Target: DUF5655 domain-containing protein from Paracoccaceae (the sequence may be one domain of it): MKIADLRDEIVAAEAKAAFDVLVDGFAALAGFSVQAHEQGFLNSLRIRRGDDFCFAAIPNDEWVLAYIRRPELRRGQLTPESVMAAFPEARLNNKGEIILRIRDAATAARWLEMIRAVA

Starting nanobody, numbered sequentially along the chain: EVQLVESGGGLVQAGGSLRLSCAASGFNISGDQTTWYRQAPGKEREWVAAIASDGSPLYADSVKGRFTISRDNSKNTVYLQMNSLKPEDTAVYYCNVFRQLSGPRSVEYWGQGTQVTVSS

Every structure and verdict here was computed from predicted interface quality; none has been tested by experiment.

## Variant 1: A50->E

The first change put a glutamate in CDR2 of the binder, A50->E. It was disfavored by the calculation, and the starting design remained the current lead. There, the binder's A50 made only slight contact with the target's M84. The variant's pose was too uncertain for E50's own contacts to be read. A likely reason is that a larger, charged side chain sits poorly beside a nonpolar methionine.

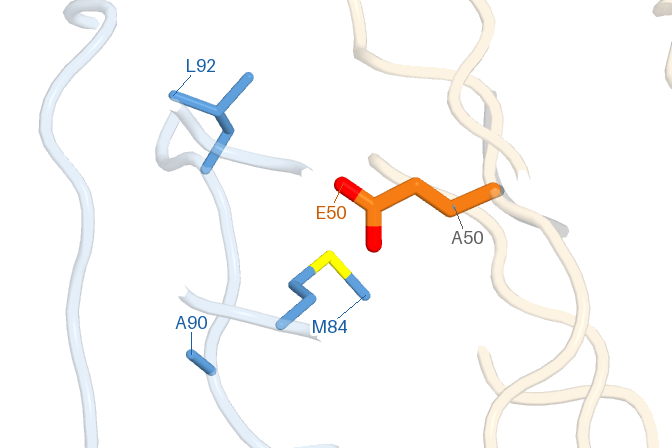
Close-up of A50->E laid onto the earlier design's pose, with the old side chain in gray, the new one in orange and the target's M84, A90 and L92 in blue. These views use one predicted model apiece and draw its polar contacts as dashes; the text goes by what most predictions agree on, which may be fewer bonds.

## Variant 2: S53->E

S53->E also fell in CDR2. Predicted binding was weaker, so the change was dropped. The binder's S53 had been a marginal neighbor of the target's N94, and the model gave no dependable placement for E53. Glutamate is bulkier than serine and charged, which may have been hard to accommodate here, though the contacts do not settle the point.

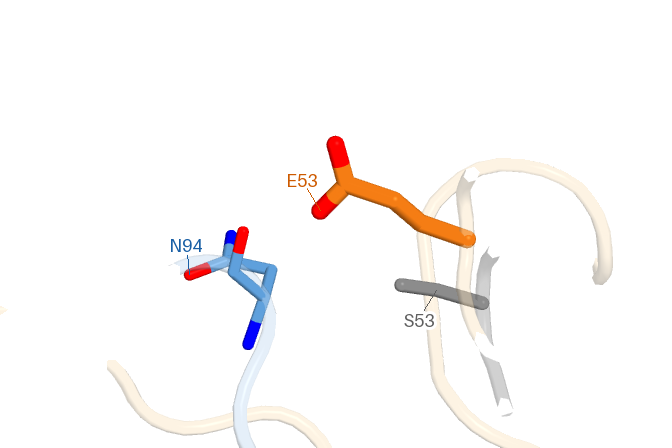
Close-up of S53->E, with the target's N94 drawn.

## Variant 3: P57->D with G103->A

Two changes came together: P57->D in CDR2 and G103->A in CDR3. The pair was computed to be unfavorable, and the current lead stood. P57 had lain at the edge of the target's E81, while G103 had lightly touched L42, I58, L65 and Y67. No reliable pose emerged for the variant. An aspartate near E81 would bring like charges together, which may have hurt, but the two changes were never separated.

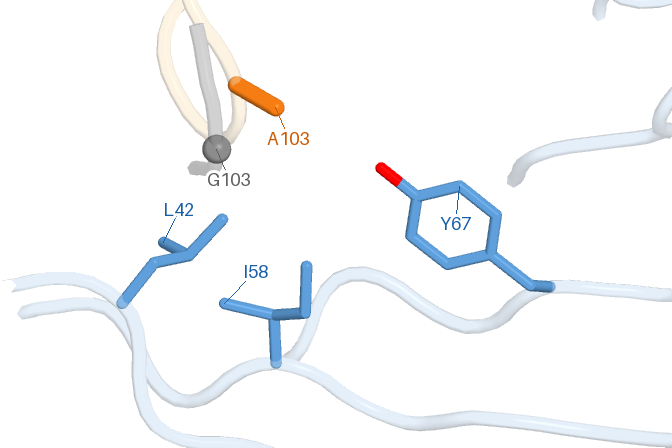
Close-up of G103->A, with the target's L42, I58 and Y67 drawn.

## Variant 4: G31->D

In CDR1, G31->D replaced the smallest residue with a charged one. The calculation disfavored it, leaving the lead as it was. G31 had come only marginally close to the target's N94, and D31 could not be placed with confidence. Such a slight contact does not explain the result; the added bulk and charge are the only obvious suspects.

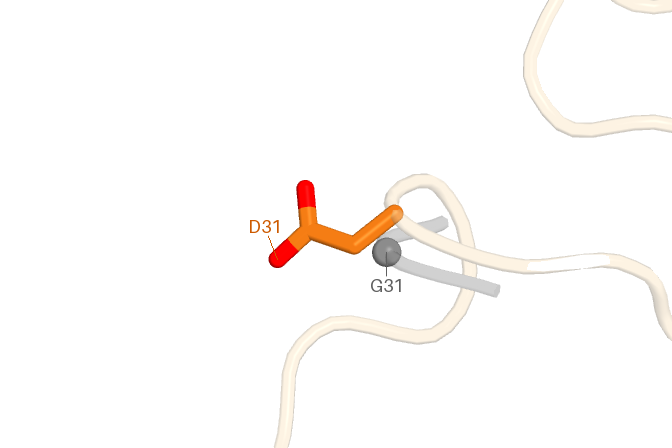
Close-up of G31->D, where no target residue is close enough to be drawn.

## Variant 5: F98->Q

F98->Q exchanged an aromatic residue of CDR3 for a polar one. Predicted binding was weaker, and F98 was kept. In the current lead its ring packed against the target's R91, I99 and R101. The model could not say with confidence where Q98 would go. Glutamine lacks the broad nonpolar face that a phenylalanine offers to isoleucine and to the arginines, which probably accounts for the loss.

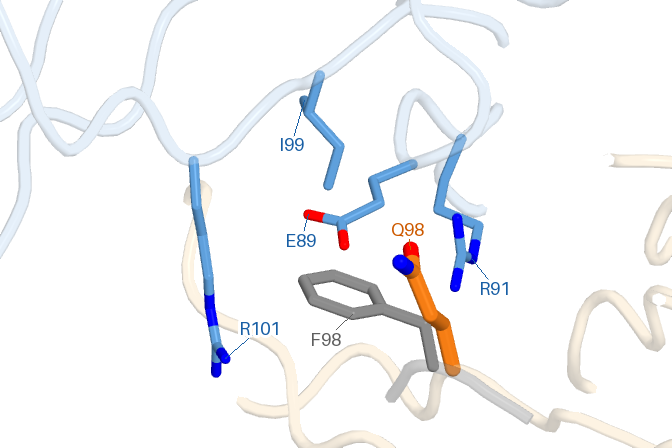
Close-up of F98->Q laid onto the earlier design's pose, with the target's E89, R91, I99 and R101 drawn.

## Variant 6: A50->P with S106->D

This variant joined A50->P in CDR2 to S106->D in CDR3. Together they were computed to be unfavorable, and neither was carried forward. A50 had touched the target's M84 only lightly, whereas S106 had hydrogen-bonded to R101 through both its side chain and its backbone. The new pose was unreliable. On charge alone an aspartate should suit an arginine, so the contacts do not explain the outcome, and it cannot be assigned to either change.

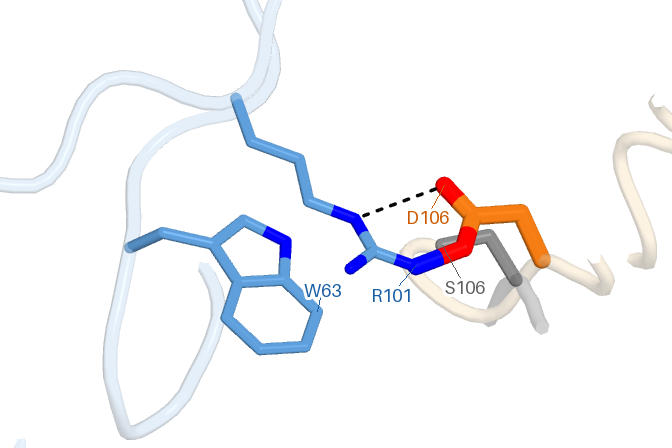
Close-up of S106->D, with the target's W63 and R101 drawn.

## Variant 7: Y59->R

Y59->R introduced a positive charge in CDR2. The calculation neither favored nor disfavored it: predicted binding was about the same, and Y59 stayed in the lead. Before and after the change, the binder's residue 59 made only slight contact with the target's E81. Opposite charges might have been expected to help, but with so little contact there was probably little for the arginine to gain.

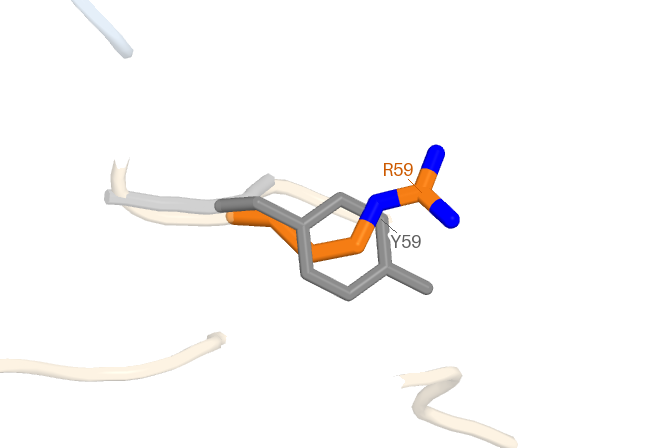
Close-up of Y59->R, where no target residue is close enough to be drawn.

## Variant 8: L58->W

L58->W enlarged a nonpolar side chain in CDR2. It was disfavored by the calculation, so the leucine remained. L58 had packed on the target's P80 and E81, and the model was unsure how W58 would sit there. Both residues are largely nonpolar, which makes size the likelier problem: tryptophan may simply be too big for this spot.

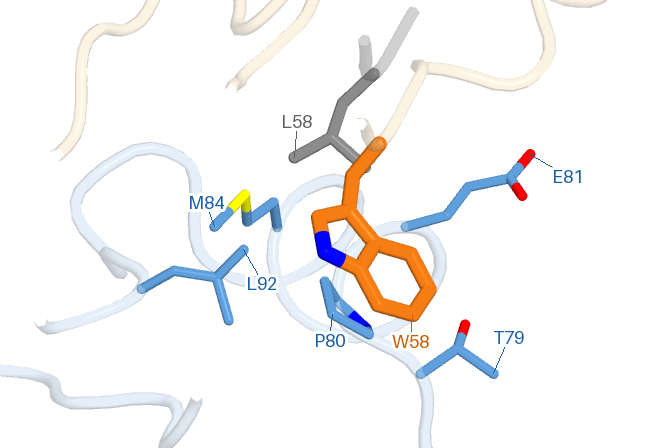
Close-up of L58->W, with the target's T79, P80, E81, M84 and L92 drawn.

## Variant 9: N96->Q

N96->Q, in CDR3, kept the same amide group on a longer side chain. Predicted binding was weaker, and the lead did not change. N96 had hydrogen-bonded to the target's R91; whether Q96 could do so was unclear from an uncertain pose. With the chemistry conserved, the extra length is the most plausible cause.

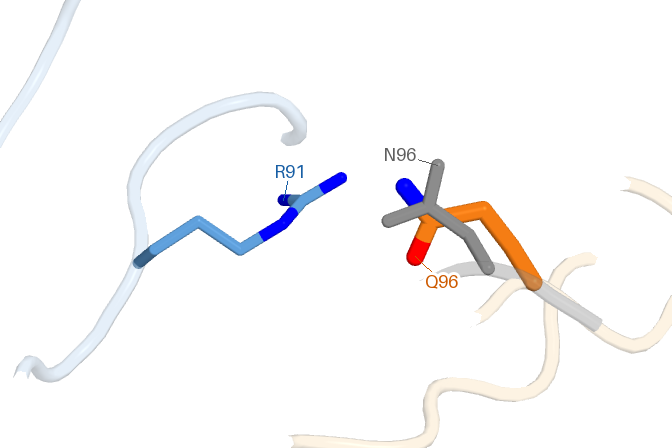
Close-up of N96->Q, with the target's R91 drawn.

## Variant 10: F98->D

Position 98 was changed again, this time to an acid: F98->D. It too was computed to be unfavorable, and F98 was retained. The phenylalanine's packing on the target's R91, I99 and R101 was again at stake, and D98 had no trustworthy position. Negative charge might have appealed to two arginines, yet it apparently did not make up for the lost aromatic surface, in keeping with F98->Q.

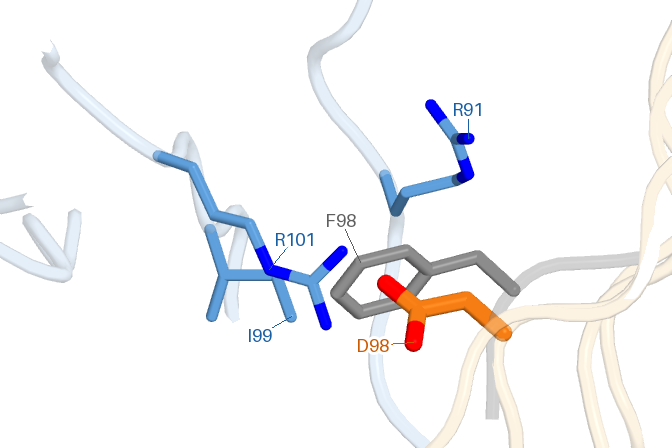
Close-up of F98->D, with the target's R91, I99 and R101 drawn.

## Variant 11: T35->L

T35->L placed a larger, nonpolar side chain in CDR1. It was favored by the calculation and became the current lead. T35 had only skimmed the target's M84 and R91; L35 packed on R91. Elsewhere, Y37 gained packing on R91 and Q100 on N93, while Q33 lost its packing on R91 and W47 its hydrogen bond to the backbone of M84. The leucine's added nonpolar surface may have tipped the balance.

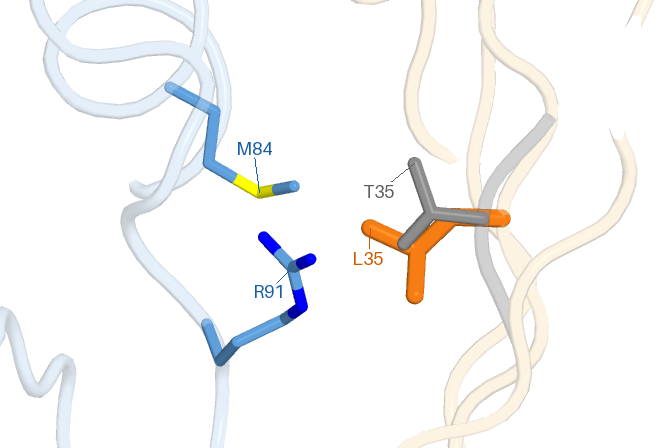
Close-up of T35->L, with the target's M84 and R91 drawn.

## Variant 12: Q100->E

Q100->E turned a neutral CDR3 side chain into an acidic one of similar size. Predicted binding was stronger, and E100 joined L35 in the new lead. Q100 had hydrogen-bonded to the target's Y67 and N93 and packed on N93 and I99. E100 instead packed on N93 and N94 and hydrogen-bonded to N94, at both its side chain and its backbone. The binder's S53 also gained a hydrogen bond to N94, while Y37 lost its packing on R91 and P104 its packing on I58. A carboxylate can hydrogen-bond strongly to amide groups, which may be why the trade paid.

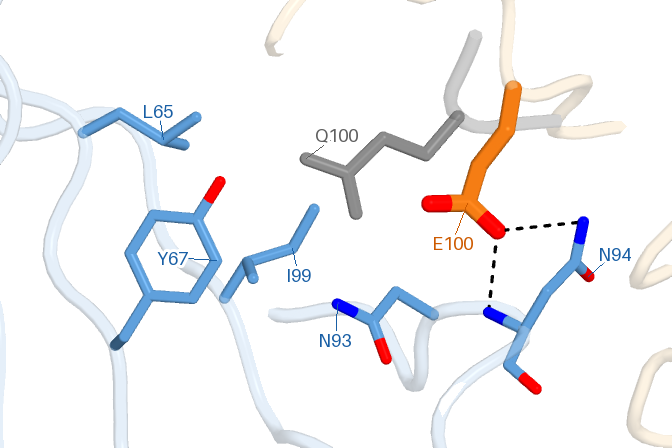
Close-up of Q100->E, with the target's L65, Y67, N93, N94 and I99 drawn.

## Variant 13: Q33->E

Q33->E made a similar swap in CDR1. Here predicted binding was far weaker, and Q33 was kept. Its side chain had hydrogen-bonded to the backbone of the target's L92 while also packing on that residue. E33 had no dependable pose. Since the two side chains are nearly the same size, the new negative charge is the likely culprit.

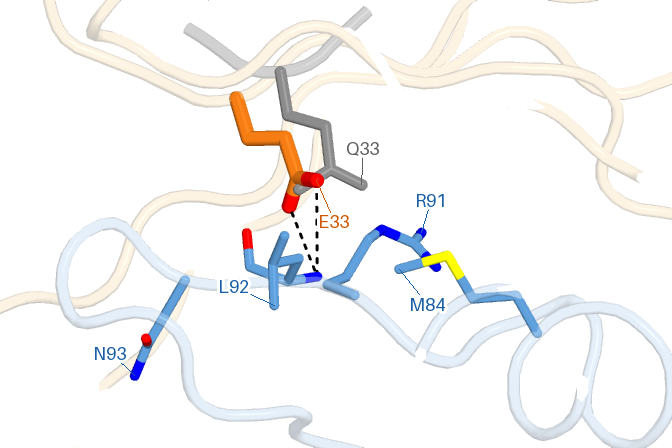
Close-up of Q33->E, with the target's M84, R91, L92 and N93 drawn.

## Variant 14: L35->V

L35->V trimmed the leucine gained in variant 11. The calculation disfavored it strongly, so L35 stayed. That leucine had packed on the target's R91, and V35 could not be placed reliably. Valine is also nonpolar but shorter, so some contact may have been lost; even so, the contacts do not explain so large a drop.

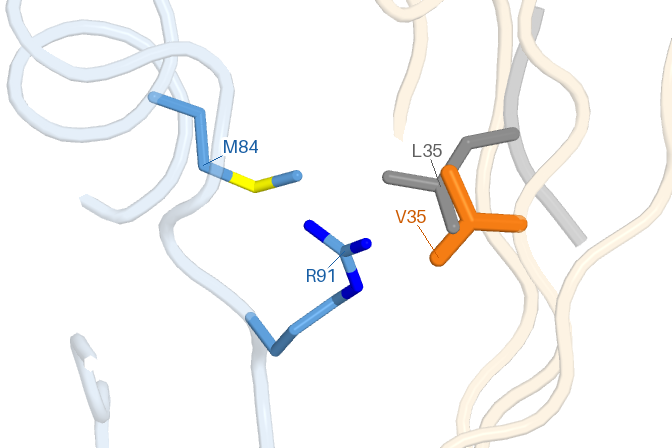
Close-up of L35->V, with the target's M84 and R91 drawn.

## Variant 15: G31->N with P104->I

G31->N in CDR1 was paired with P104->I in CDR3. The combination was computed to be highly unfavorable, and the lead kept both original residues. G31 had grazed the target's N94, and P104 had packed on L42. Neither new side chain had a confident position. An isoleucine should be at home near a leucine, so polarity gives no reason for the result, and the two changes cannot be told apart.

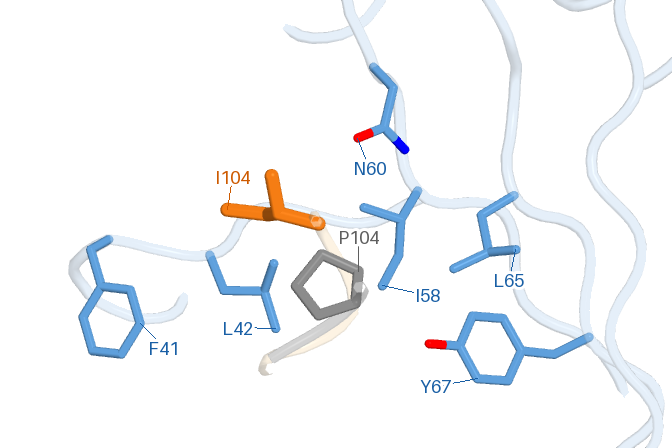
Close-up of P104->I, with the target's F41, L42, I58, N60, L65 and Y67 drawn.

## Variant 16: S106->F

S106->F put an aromatic ring in CDR3. Predicted binding was stronger, and F106 entered the current lead. S106 had hydrogen-bonded to the target's R101. F106 packed on I99 and R101 and made a hydrogen bond to R101 from its own backbone, while P104 regained packing on I58. The ring probably helped by offering nonpolar surface that a small, polar serine lacks.

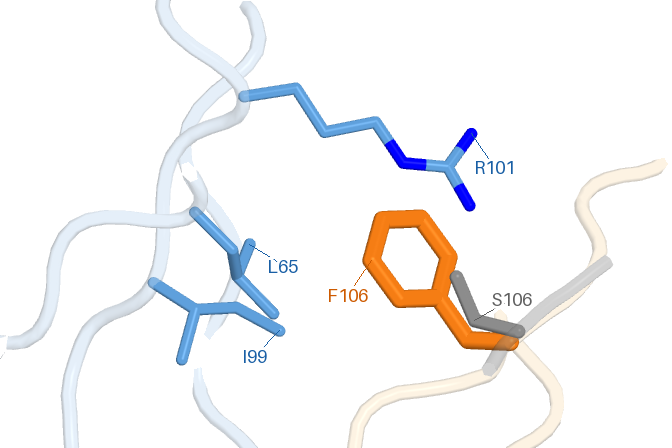
Close-up of S106->F, with the target's L65, I99 and R101 drawn.

## Variant 17: L35->G with P104->L

The last variant combined L35->G in CDR1 with P104->L in CDR3. The pair was favored by the calculation, and both changes were adopted. L35 had packed on the target's R91; G35 made no lasting contact. L104 packed on L42 and I58, as P104 had. Q33 gained packing on R91 and L92, and W47 on A85, but Y37 lost its hydrogen bond to the backbone of P88, N96 its bond to R91, and F106 its backbone bond to R101. A flexible nonpolar leucine suits L42 and I58, though the gain cannot be credited to either change alone.

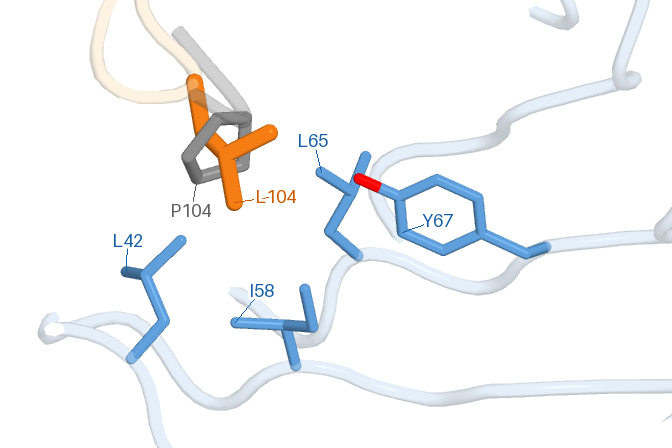
Close-up of P104->L, with the target's L42, I58, L65 and Y67 drawn.

## The final design

Variant 17 was the overall best, with predicted binding far stronger than the starting design's. It carries G35, E100, L104 and F106.

Final nanobody: EVQLVESGGGLVQAGGSLRLSCAASGFNISGDQTGWYRQAPGKEREWVAAIASDGSPLYADSVKGRFTISRDNSKNTVYLQMNSLKPEDTAVYYCNVFRELSGLRFVEYWGQGTQVTVSS

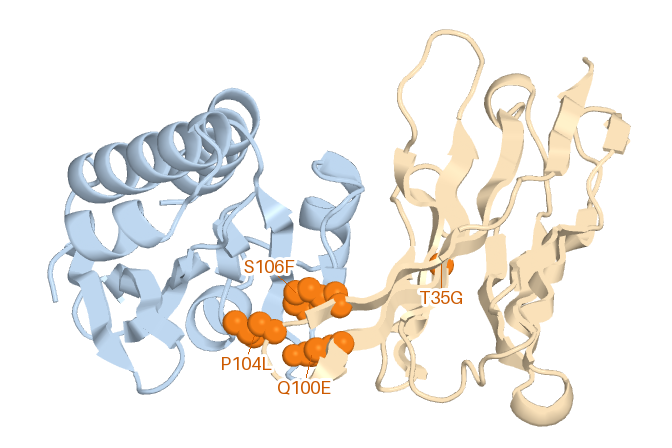
The whole final complex, with the target in pale blue, the binder in pale orange and the side chains that differ from the start as orange spheres.

## What this target wants from a binder

The predictions favor a CDR3 that covers the target's nonpolar strand residues. Position 98 calls for an aromatic side chain against R91 and I99; both polar replacements were disfavored. Position 106 favors phenylalanine, which ends up on L65 and I99. Leucine at 104 packs on L42 and I58, but its benefit was seen only alongside G35, and isoleucine failed only in company with G31->N.

Charge pays only in certain places. Glutamate is favored at 100, beside N93 and N94, yet disfavored at 33, where a neutral glutamine bonds to the backbone of L92. It was also disfavored at 50 and 53. In the final model E108 forms salt bridges with R91 and R101, and K64 with E81; neither was varied, but keeping them is sensible.

At the helix edge, leucine at 58 is preferred to tryptophan against P80 and E81, with W47 packing nearby on E81, M84 and A85. Position 59 appears tolerant, at least of arginine.

Position 35 resists a simple rule: leucine improved on threonine, valine was much worse than leucine, and glycine was accepted together with L104. Its best residue seems to depend on its surroundings. The predictions also advise against aspartate at 31 and a longer amide at 96, although N96 no longer bonds to R91 in the final model.